Substitutions in a minibinder against a Saprospiraceae DUF1573 protein

The target is a DUF1573 domain-containing protein from a Saprospiraceae bacterium, possibly one domain of a larger chain.

Target sequence: MKWILYVVIIFAACNGKSDTTDTGDLPRPDIKPVLKVESAPSATQTSQPEAGSAPEIRFEKTRYSFGEIYHADKVHHEFHFTNTGDSNLEIKAVKASCGCTTPTFSTLPVPPGEKGTIGVTYNSVGKQGTQKATIRVSTNDPVQPEIRLYLSGRVLVKPLDEKN

The site spans several strands and an adjoining loop, offering exposed backbone at Ala96 and Ser97 among the basic side chains of Lys95, Lys132, Arg136 and Arg148.

Starting minibinder, 91 residues: GIVIEGFTEKEIYEIALKVSQAAGLDYEYLYYSEDKEELRAQLAKIRDYVEFRKEVVEEFKAEGDEENAEYQTEQVALMERFIAKIEAKLN

Here is the predicted structure of the unmutated complex.
């Protein structure tokens, strides 16, 4: 039994995401966004200290509530981020705090100013009541090498059980 | 909760498979590996993951979420017992 089978499964999920998106996630341009790429909007001079050529990951939201779902439902959500830094951002790993949660992500570099996503699928089989999952995202952002995302909601029991 | 004591080889394999799928780590490899140096390296990765899960326990405790804190605590205990059984193979 080889671990290669697990790698293939992971690659299939990544392949579905990495190159087919048309917006903000172009095929890796072979150019390095070197010094000249400071053409990012004036927003690059926000409150950031002068970090030099460093990536900076910024999520629009780090928390998502899926509300109330019934047992056996699946929930899919995408956490959107932007590389607000001056060099390529890389997602190194994404880990979840329970087996019910499956993260998906691209390993392709995200150039300065471009956007990316961390997909999360929550499977409610065998769950009930209040559910919370924590997702640890590891990146090459030197200030935020690890960021946490949160998924929450309630899993309801089918009415037959509650009508009891 | 899952009871770890007295696990058969099949039960250990099933737990390793579930954890690998959920965490994006290949714990199933440990069940078949006979290379002790590689096995020790993989245990280090599992210990890192367990520390992450312990941090999640503390987050839930700080929020007063006893139900989720208990769930995470049970999962940590399962993984620590699995680690201990693998470490015993290394003696």
């Amino acid at each position: 039994m080889k671990w290669i089978l697990y790698v293939v499964i992971i690659f299939a999920a990544c392949n579905g995401k990495s190159d087919t998106t048309d917006t903000g996630d172009l095929p890796r341009p072979d150019i390095k966004p070197v010094l000249k790429v400071e053409s990012a909007p004036s927003a690059t001079q926000t409150s950031q200290p002068e970090a030099g050529s460093a990536p900076e990951i910024r999520f629009e939201k780090t928390r998502y509530s899926f509300g109330e779902i019934y047992h056996a439902d699946k929930v899919h959500h995408e956490f959107h981020f932007t590389n607000t830094g001056d060099s390529n951002l890389e997602i190194k790993a994404v880990k979840a705090s329970c087996g019910c949660t499956t993260p998906t992500f691209s390993t392709l570099p995200v150039p300065p100013g471009e956007k990316g996503t961390i997909g999360v699928t929550y499977n409610s089989v065998g769950k009930q009541g209040t559910q919370k999952a924590t997702i640890r995202v590891s990146t090459n952002d030197p200030v935020q090498p690890e960021i946490r995302l949160y998924l929450s909601g309630r899993v309801l029991v089918k009415p037959l059980d509650e009508k009891n | 909760g899952i009871v770890i004591e007295g696990f058969t080889e099949k039960e250990i394999y099933e737990i390793a498979l579930k954890v690998s799928q959920a965490a994006g780590l290949d714990y199933e490899y440990l069940y078949y590996s006979e290379d002790k140096e590689e096995l020790r390296a993989q245990l280090a990765k599992i210990r890192d993951y367990v520390e992450f899960r312990k941090e999640v326990v503390e987050e839930f405790k700080a929020e007063g979420d006893e139900e989720n804190a208990e769930y995470q605590t049970e999962q940590v205990a399962l993984m620590e017992r699995f680690i201990a059984k693998i470490e015993a193979k290394l003696n």

The binder engages mainly through helix 3. Its Phe52 lies against target Lys95, Ala96, Ser97, Thr134 and Arg136, while its acidic residues pair with the target's positive charges. All structures and binding changes here are computed predictions, not experimental observations.

1. The first variant has phenylalanine in place of Leu25, methionine in place of Asp26, asparagine in place of Tyr32 and leucine in place of Glu59. In predicted binding, it is a large step backward from the starting design. Only Glu59 had a steady contact, a salt bridge with packing against target Arg148. Leucine cannot pair with that charge, which may contribute, but the variant has no reliable placement on the target.

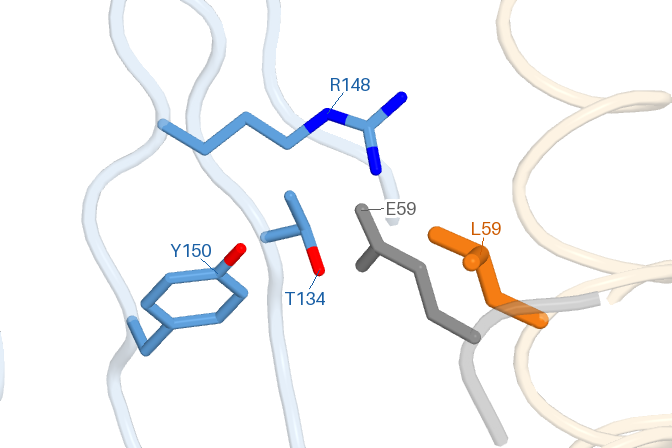
Leucine in place of Glu59 near target Thr134, Arg148 and Tyr150, with the old side chain gray, the new one orange and the target's residues blue. The close-ups each come from a single predicted structure, whose polar contacts are dashed; a bond that most other predictions lack is treated as absent in the text.

2. A variant with alanine in place of Leu25, aspartate in place of Glu28, asparagine in place of Arg53 and glutamate in place of Asn68 is built from the starting design. It is predicted to be the weaker binder. Arg53 on helix 3 rested against target Ser97 and hydrogen-bonded to its backbone. The shorter asparagine may cover that spot less well, though the new contacts are uncertain.

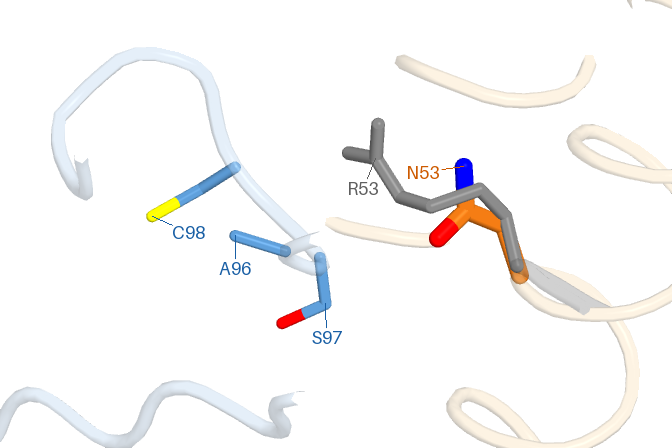
Asparagine in place of Arg53, overlaid on the earlier pose beside target Ala96, Ser97 and Cys98.

3. The binder with phenylalanine in place of Leu17, asparagine in place of Tyr49, tyrosine in place of Arg53 and arginine in place of Glu67 is a far weaker predicted hit than the starting design. Tyr49 and Arg53 hydrogen-bonded to the backbone of target Ala96 and Ser97, respectively, and Tyr49 also leaned on target Lys95. Replacing both plausibly loosens helix 3, but no dependable pose confirms this.

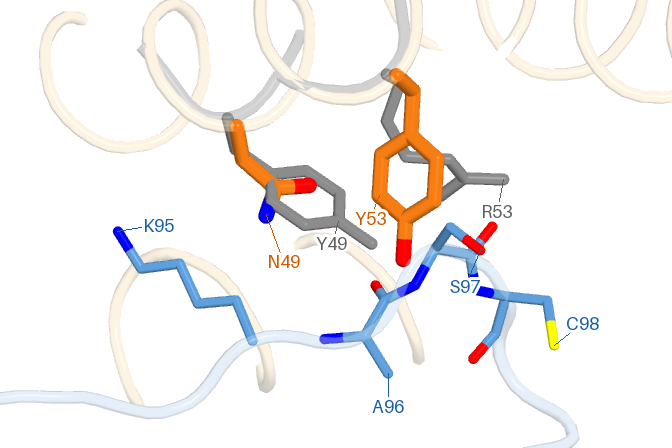
Tyrosine in place of Arg53 and asparagine in place of Tyr49, overlaid on the earlier pose by target Lys95 through Cys98.

4. Asparagine in place of Gln21 is predicted to be detrimental to binding, relative to the starting design. This helix 1 glutamine had no lasting target contact, and the variant cannot be placed with confidence, so the contacts do not explain the loss.

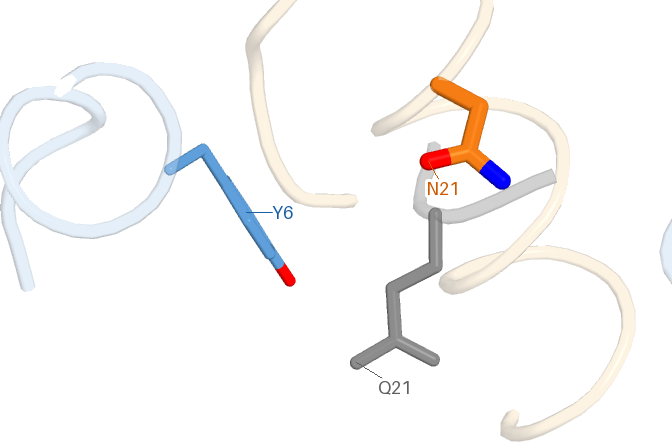
Asparagine in place of Gln21, overlaid on the earlier pose near target Tyr6.

5. Glutamine in place of Lys18, asparagine in place of Gln21 and glycine in place of Ala22 render the binder more potent in predicted binding than the starting design. The pose shifts, and these previously unengaged helix 1 positions reach the target. Gln18 and Asn21 hydrogen-bond to the backbone of target Gly99, and Gly22 bonds backbone to backbone with target Ala96. Since Asn21 alone was unfavorable, its value appears to depend on its neighbors, perhaps because glycine permits a closer approach. This becomes the best design so far.

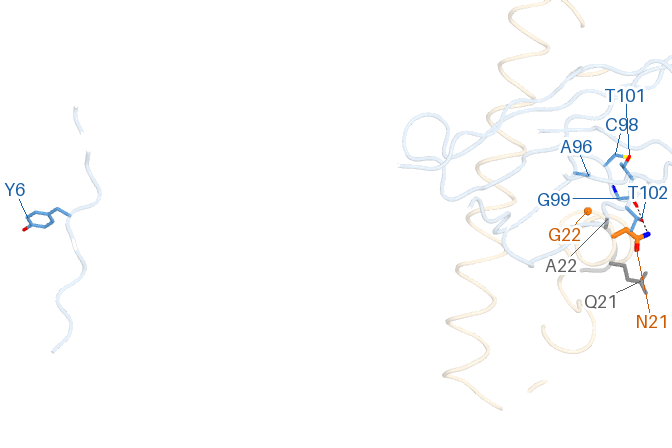
Asparagine in place of Gln21 and glycine in place of Ala22, with target Ala96, Cys98, Gly99 and Thr101 among the residues drawn.

6. If phenylalanine in place of both Gln18 and Gly22 and glutamate in place of Asn68 are applied to the best design so far, binding is expected to go down sharply. The bound arrangement is unresolved, but phenylalanine cannot reproduce a side-chain hydrogen bond to target Gly99, and a ring at binder position 22 may crowd target Ala96. Asn68 only grazed the target.

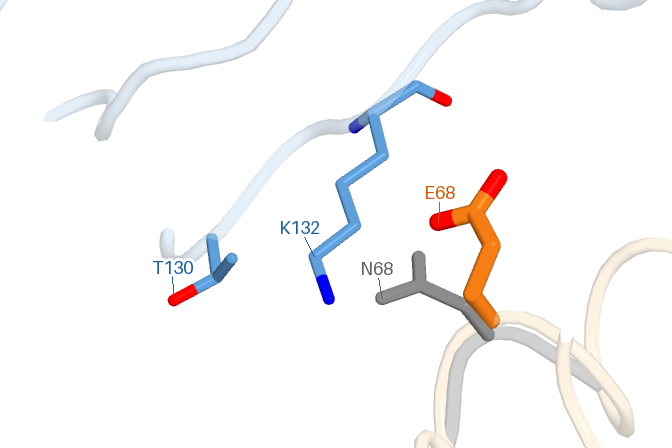
Glutamate in place of Asn68, overlaid on the earlier pose beside target Thr130 and Lys132.

7. This variant carries tyrosine in place of Phe52, leucine in place of Arg53, serine in place of Glu63 and glutamate in place of Asp65. In modelled binding, it is a long step back from the best design so far. No trustworthy pose emerges. Possible costs include a hydroxyl forced into Phe52's packing site, loss of Arg53's hydrogen bond to target Ser97, and altered geometry in Asp65's salt bridge with target Lys132.

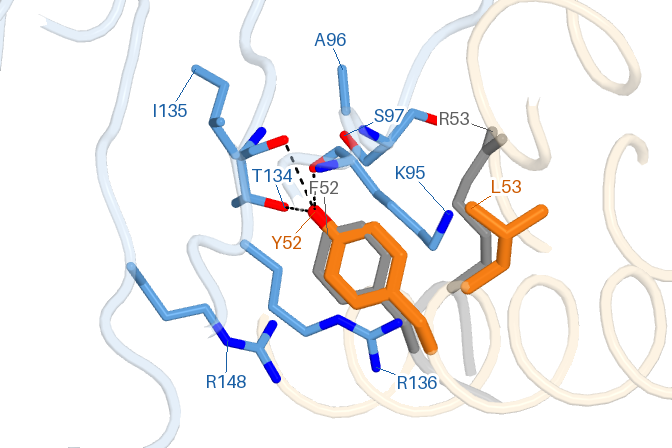
Tyrosine in place of Phe52 and leucine in place of Arg53, facing target Lys95 through Ser97, Thr134 through Arg136, and Arg148.

8. A variant with arginine in place of Asn68 is built from the best design so far. It is computed to be the stronger binder. Where the helix 4 asparagine only brushed target Thr130 and Lys132, arginine lies against both and hydrogen-bonds to the Thr130 backbone. Its reach apparently outweighs the nearby positive charge of target Lys132. Arg68 is carried forward.

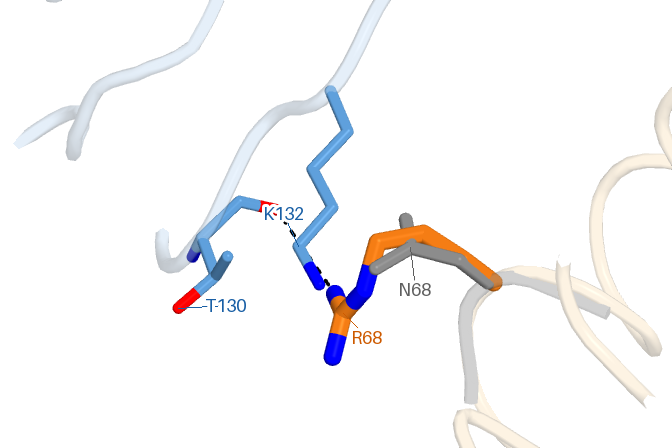
Arginine in place of Asn68, beside target Thr130 and Lys132.

9. The binder with phenylalanine in place of Gln18, asparagine in place of Arg53, serine in place of Phe60 and glutamate in place of Arg68 is a much weaker predicted hit than the best design so far. In a shifted pose, binder position 18 releases target Gly99, position 60 leaves target Lys132, and Glu68 scarcely reaches that lysine despite its opposite charge. Binder Asn21 also loses its packing, and Ala23 its backbone bond to target Lys95. Binder Asn53 keeps the hydrogen bond to target Ser97 and Asp65 gains packing against the target's Lys132, evidently too little to compensate.

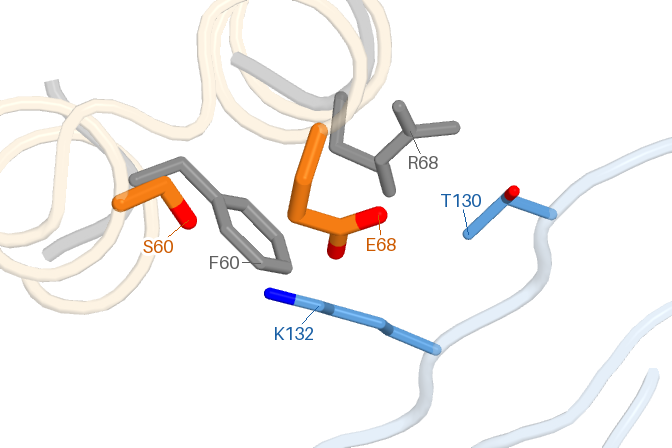
Glutamate in place of Arg68 and serine in place of Phe60, near target Thr130 and Lys132.

10. Methionine in place of Leu17, isoleucine in place of Val19, glycine in place of Ala23 and tyrosine in place of Phe60 render the binder more potent in modelled binding than the best design so far. The pose moves, yet the partners persist: Met17 meets target Gly99, Gly23 bonds through its backbone to target Lys95, and Tyr60 rests on target Lys132. Ile19 has no steady partner. A subtly better fit is plausible, but no single substitution can be credited. All four are kept.

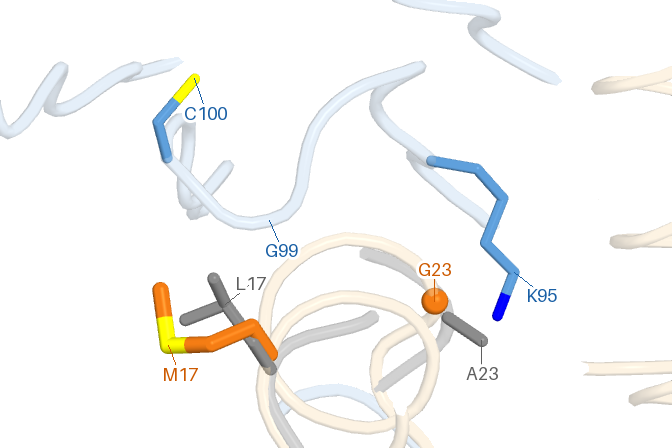
Methionine in place of Leu17 and glycine in place of Ala23 near target Lys95, Gly99 and Cys100, with the old binder overlaid on the new pose.

11. With histidine in place of Gln42, tyrosine in place of Phe52, valine in place of Glu63 and alanine in place of Arg68, predicted binding falls far below that of the best design so far. Placement is uncertain, but valine cannot keep Glu63's salt bridge with target Lys132, and alanine lacks arginine's reach toward target Thr130. Binder Tyr52 again accompanies a loss without being isolated as its cause.

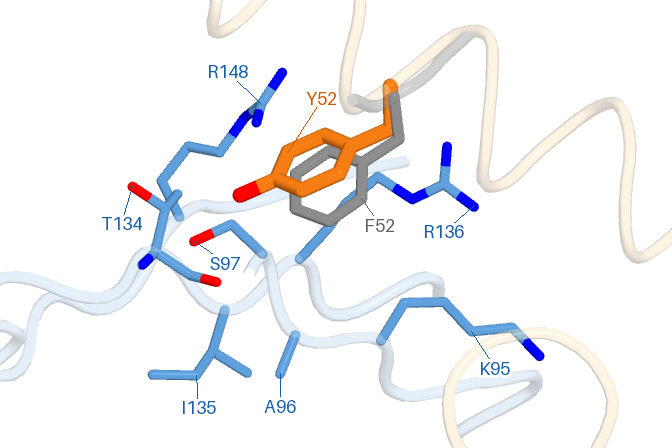
Tyrosine in place of Phe52, overlaid on the earlier pose among target Lys95 through Ser97, Thr134 through Arg136, and Arg148.

12. This variant has valine in place of Leu25, lysine in place of Tyr29, glutamate in place of Gln42 and leucine in place of Ile46. In predicted binding, it is an improvement over the best design so far. These positions, in a loop and helices 2 and 3, make no steady target contact before or after, so contacts leave the gain unexplained. The pose shifts, possibly through changes within the binder. All four carry forward.

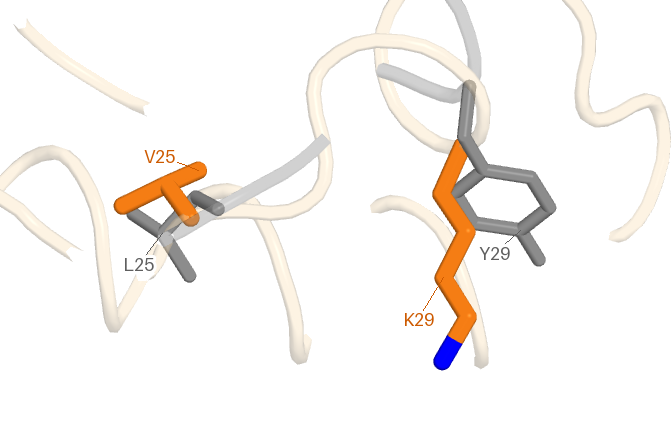
Lysine in place of Tyr29 and valine in place of Leu25, with the old binder overlaid on the new pose and no target residue close enough to draw.

13. Arginine in place of Glu28 is expected to be about neutral for binding, relative to the best design so far. Although the pose moves, neither side chain at this helix 2 position holds on to the target, which may be why the charge reversal is tolerated. Glu28 stays.

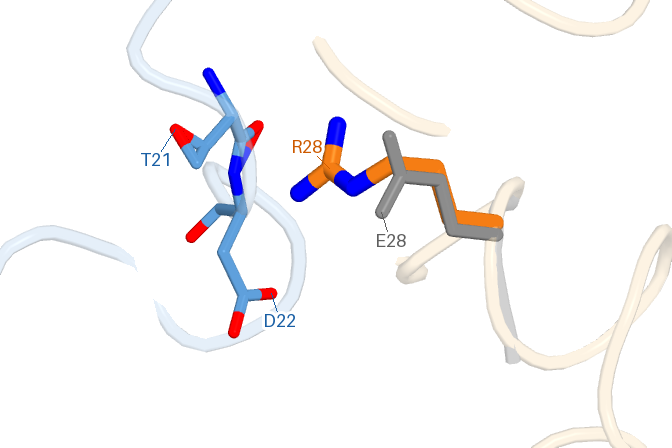
Arginine in place of Glu28 near target Thr21 and Asp22, with the old binder overlaid on the new pose.

14. Lysine in place of Met17, aspartate in place of Gly24 and glutamine in place of Asp65 render the binder far less potent in computed binding than the best design so far. Lysine brings charge where methionine lay against target Gly99, and glutamine removes the charge that paired with target Lys132. Binder Gly24 had no steady contact but may help its loop turn. Without a reliable pose, these remain inferences.

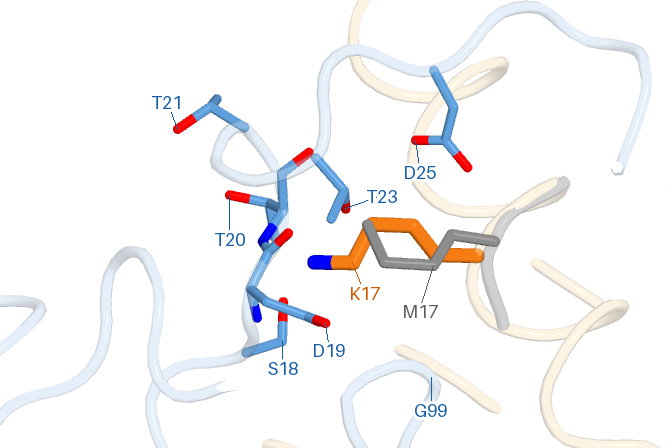
Lysine in place of Met17, overlaid on the earlier pose with target Gly99, Ser18 through Thr21, Thr23 and Asp25.

15. If leucine in place of Phe52, methionine in place of Arg53 and phenylalanine in place of Glu55 are applied to the best design so far, binding is predicted to drop steeply. Helix 3 gives up its broadly packed ring, a hydrogen-bond donor to target Ser97 and a salt bridge with target Arg148. Hydrophobic replacements seem poorly suited to those polar partners, though their own contacts cannot be assigned.

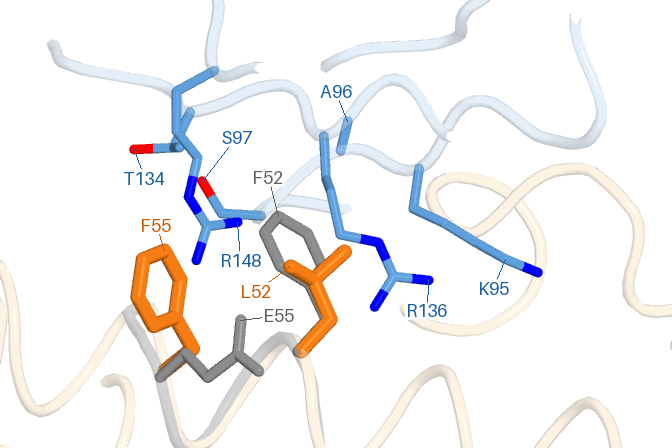
Leucine in place of Phe52 and phenylalanine in place of Glu55, overlaid on the earlier pose by target Lys95 through Ser97, Thr134, Arg136 and Arg148.

16. Glutamine in place of Asn21, tyrosine in place of Gly22 and aspartate in place of Glu28 are together predicted to be highly detrimental to binding, relative to the best design so far. Asn21 and Gly22 bonded to the backbone of target Gly99 and Ala96, respectively. Larger residues may block that close approach, as suspected in variant 6, but the new arrangement is unclear.

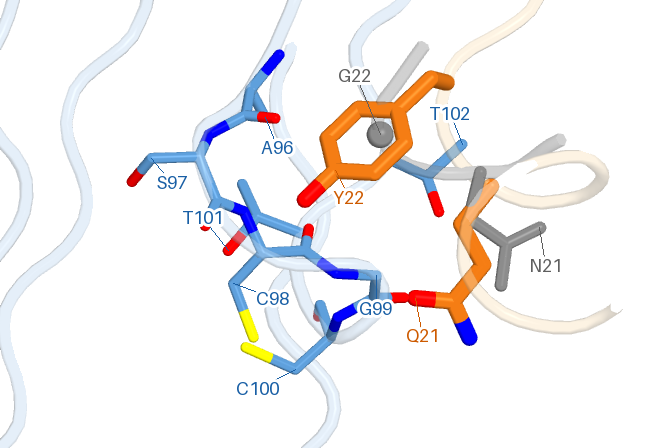
Tyrosine in place of Gly22 and glutamine in place of Asn21, overlaid on the earlier pose along target Ala96 through Thr102.

The best design overall is variant 12, which accumulates the substitutions of variants 5, 8, 10 and 12. It is predicted to bind far better than the starting design, with a confidently modelled interface.

Final sequence: GIVIEGFTEKEIYEIAMQISNGGGVDYEKLYYSEDKEELRAELAKLRDYVEFRKEVVEEYKAEGDEERAEYQTEQVALMERFIAKIEAKLN

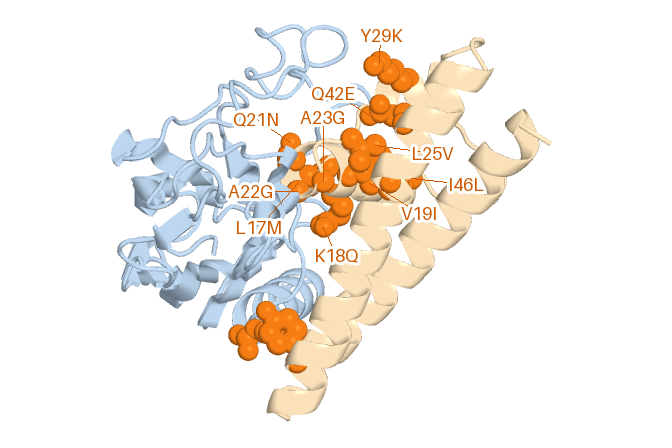
The whole final complex, with the target pale blue, the binder pale orange and side chains that differ from the start as orange spheres.

The predictions favor a binder that satisfies the target's exposed backbone. On helix 3, this means Phe52 and Val56 for packing, with Tyr49 and Arg53 hydrogen-bonding to target Ala96 and Ser97. Helix 4 adds Gln72 at target Ser97 and a long donor, Arg68, at target Thr130, the only gain traced to a single substitution. On helix 1, they favor nonpolar Met17 and the amides Gln18 and Asn21 at target Gly99, followed by glycines at positions 22 and 23.

Around these contacts, the predictions favor acids: binder Asp48 for target Arg136, Glu55 and Glu59 for target Arg148, and Asp65 for target Lys132. They disfavor bulky rings at binder positions 18 and 22, replacing Phe52 or Arg53, and removing the salt bridges, although each of these warnings rests on variants with several substitutions.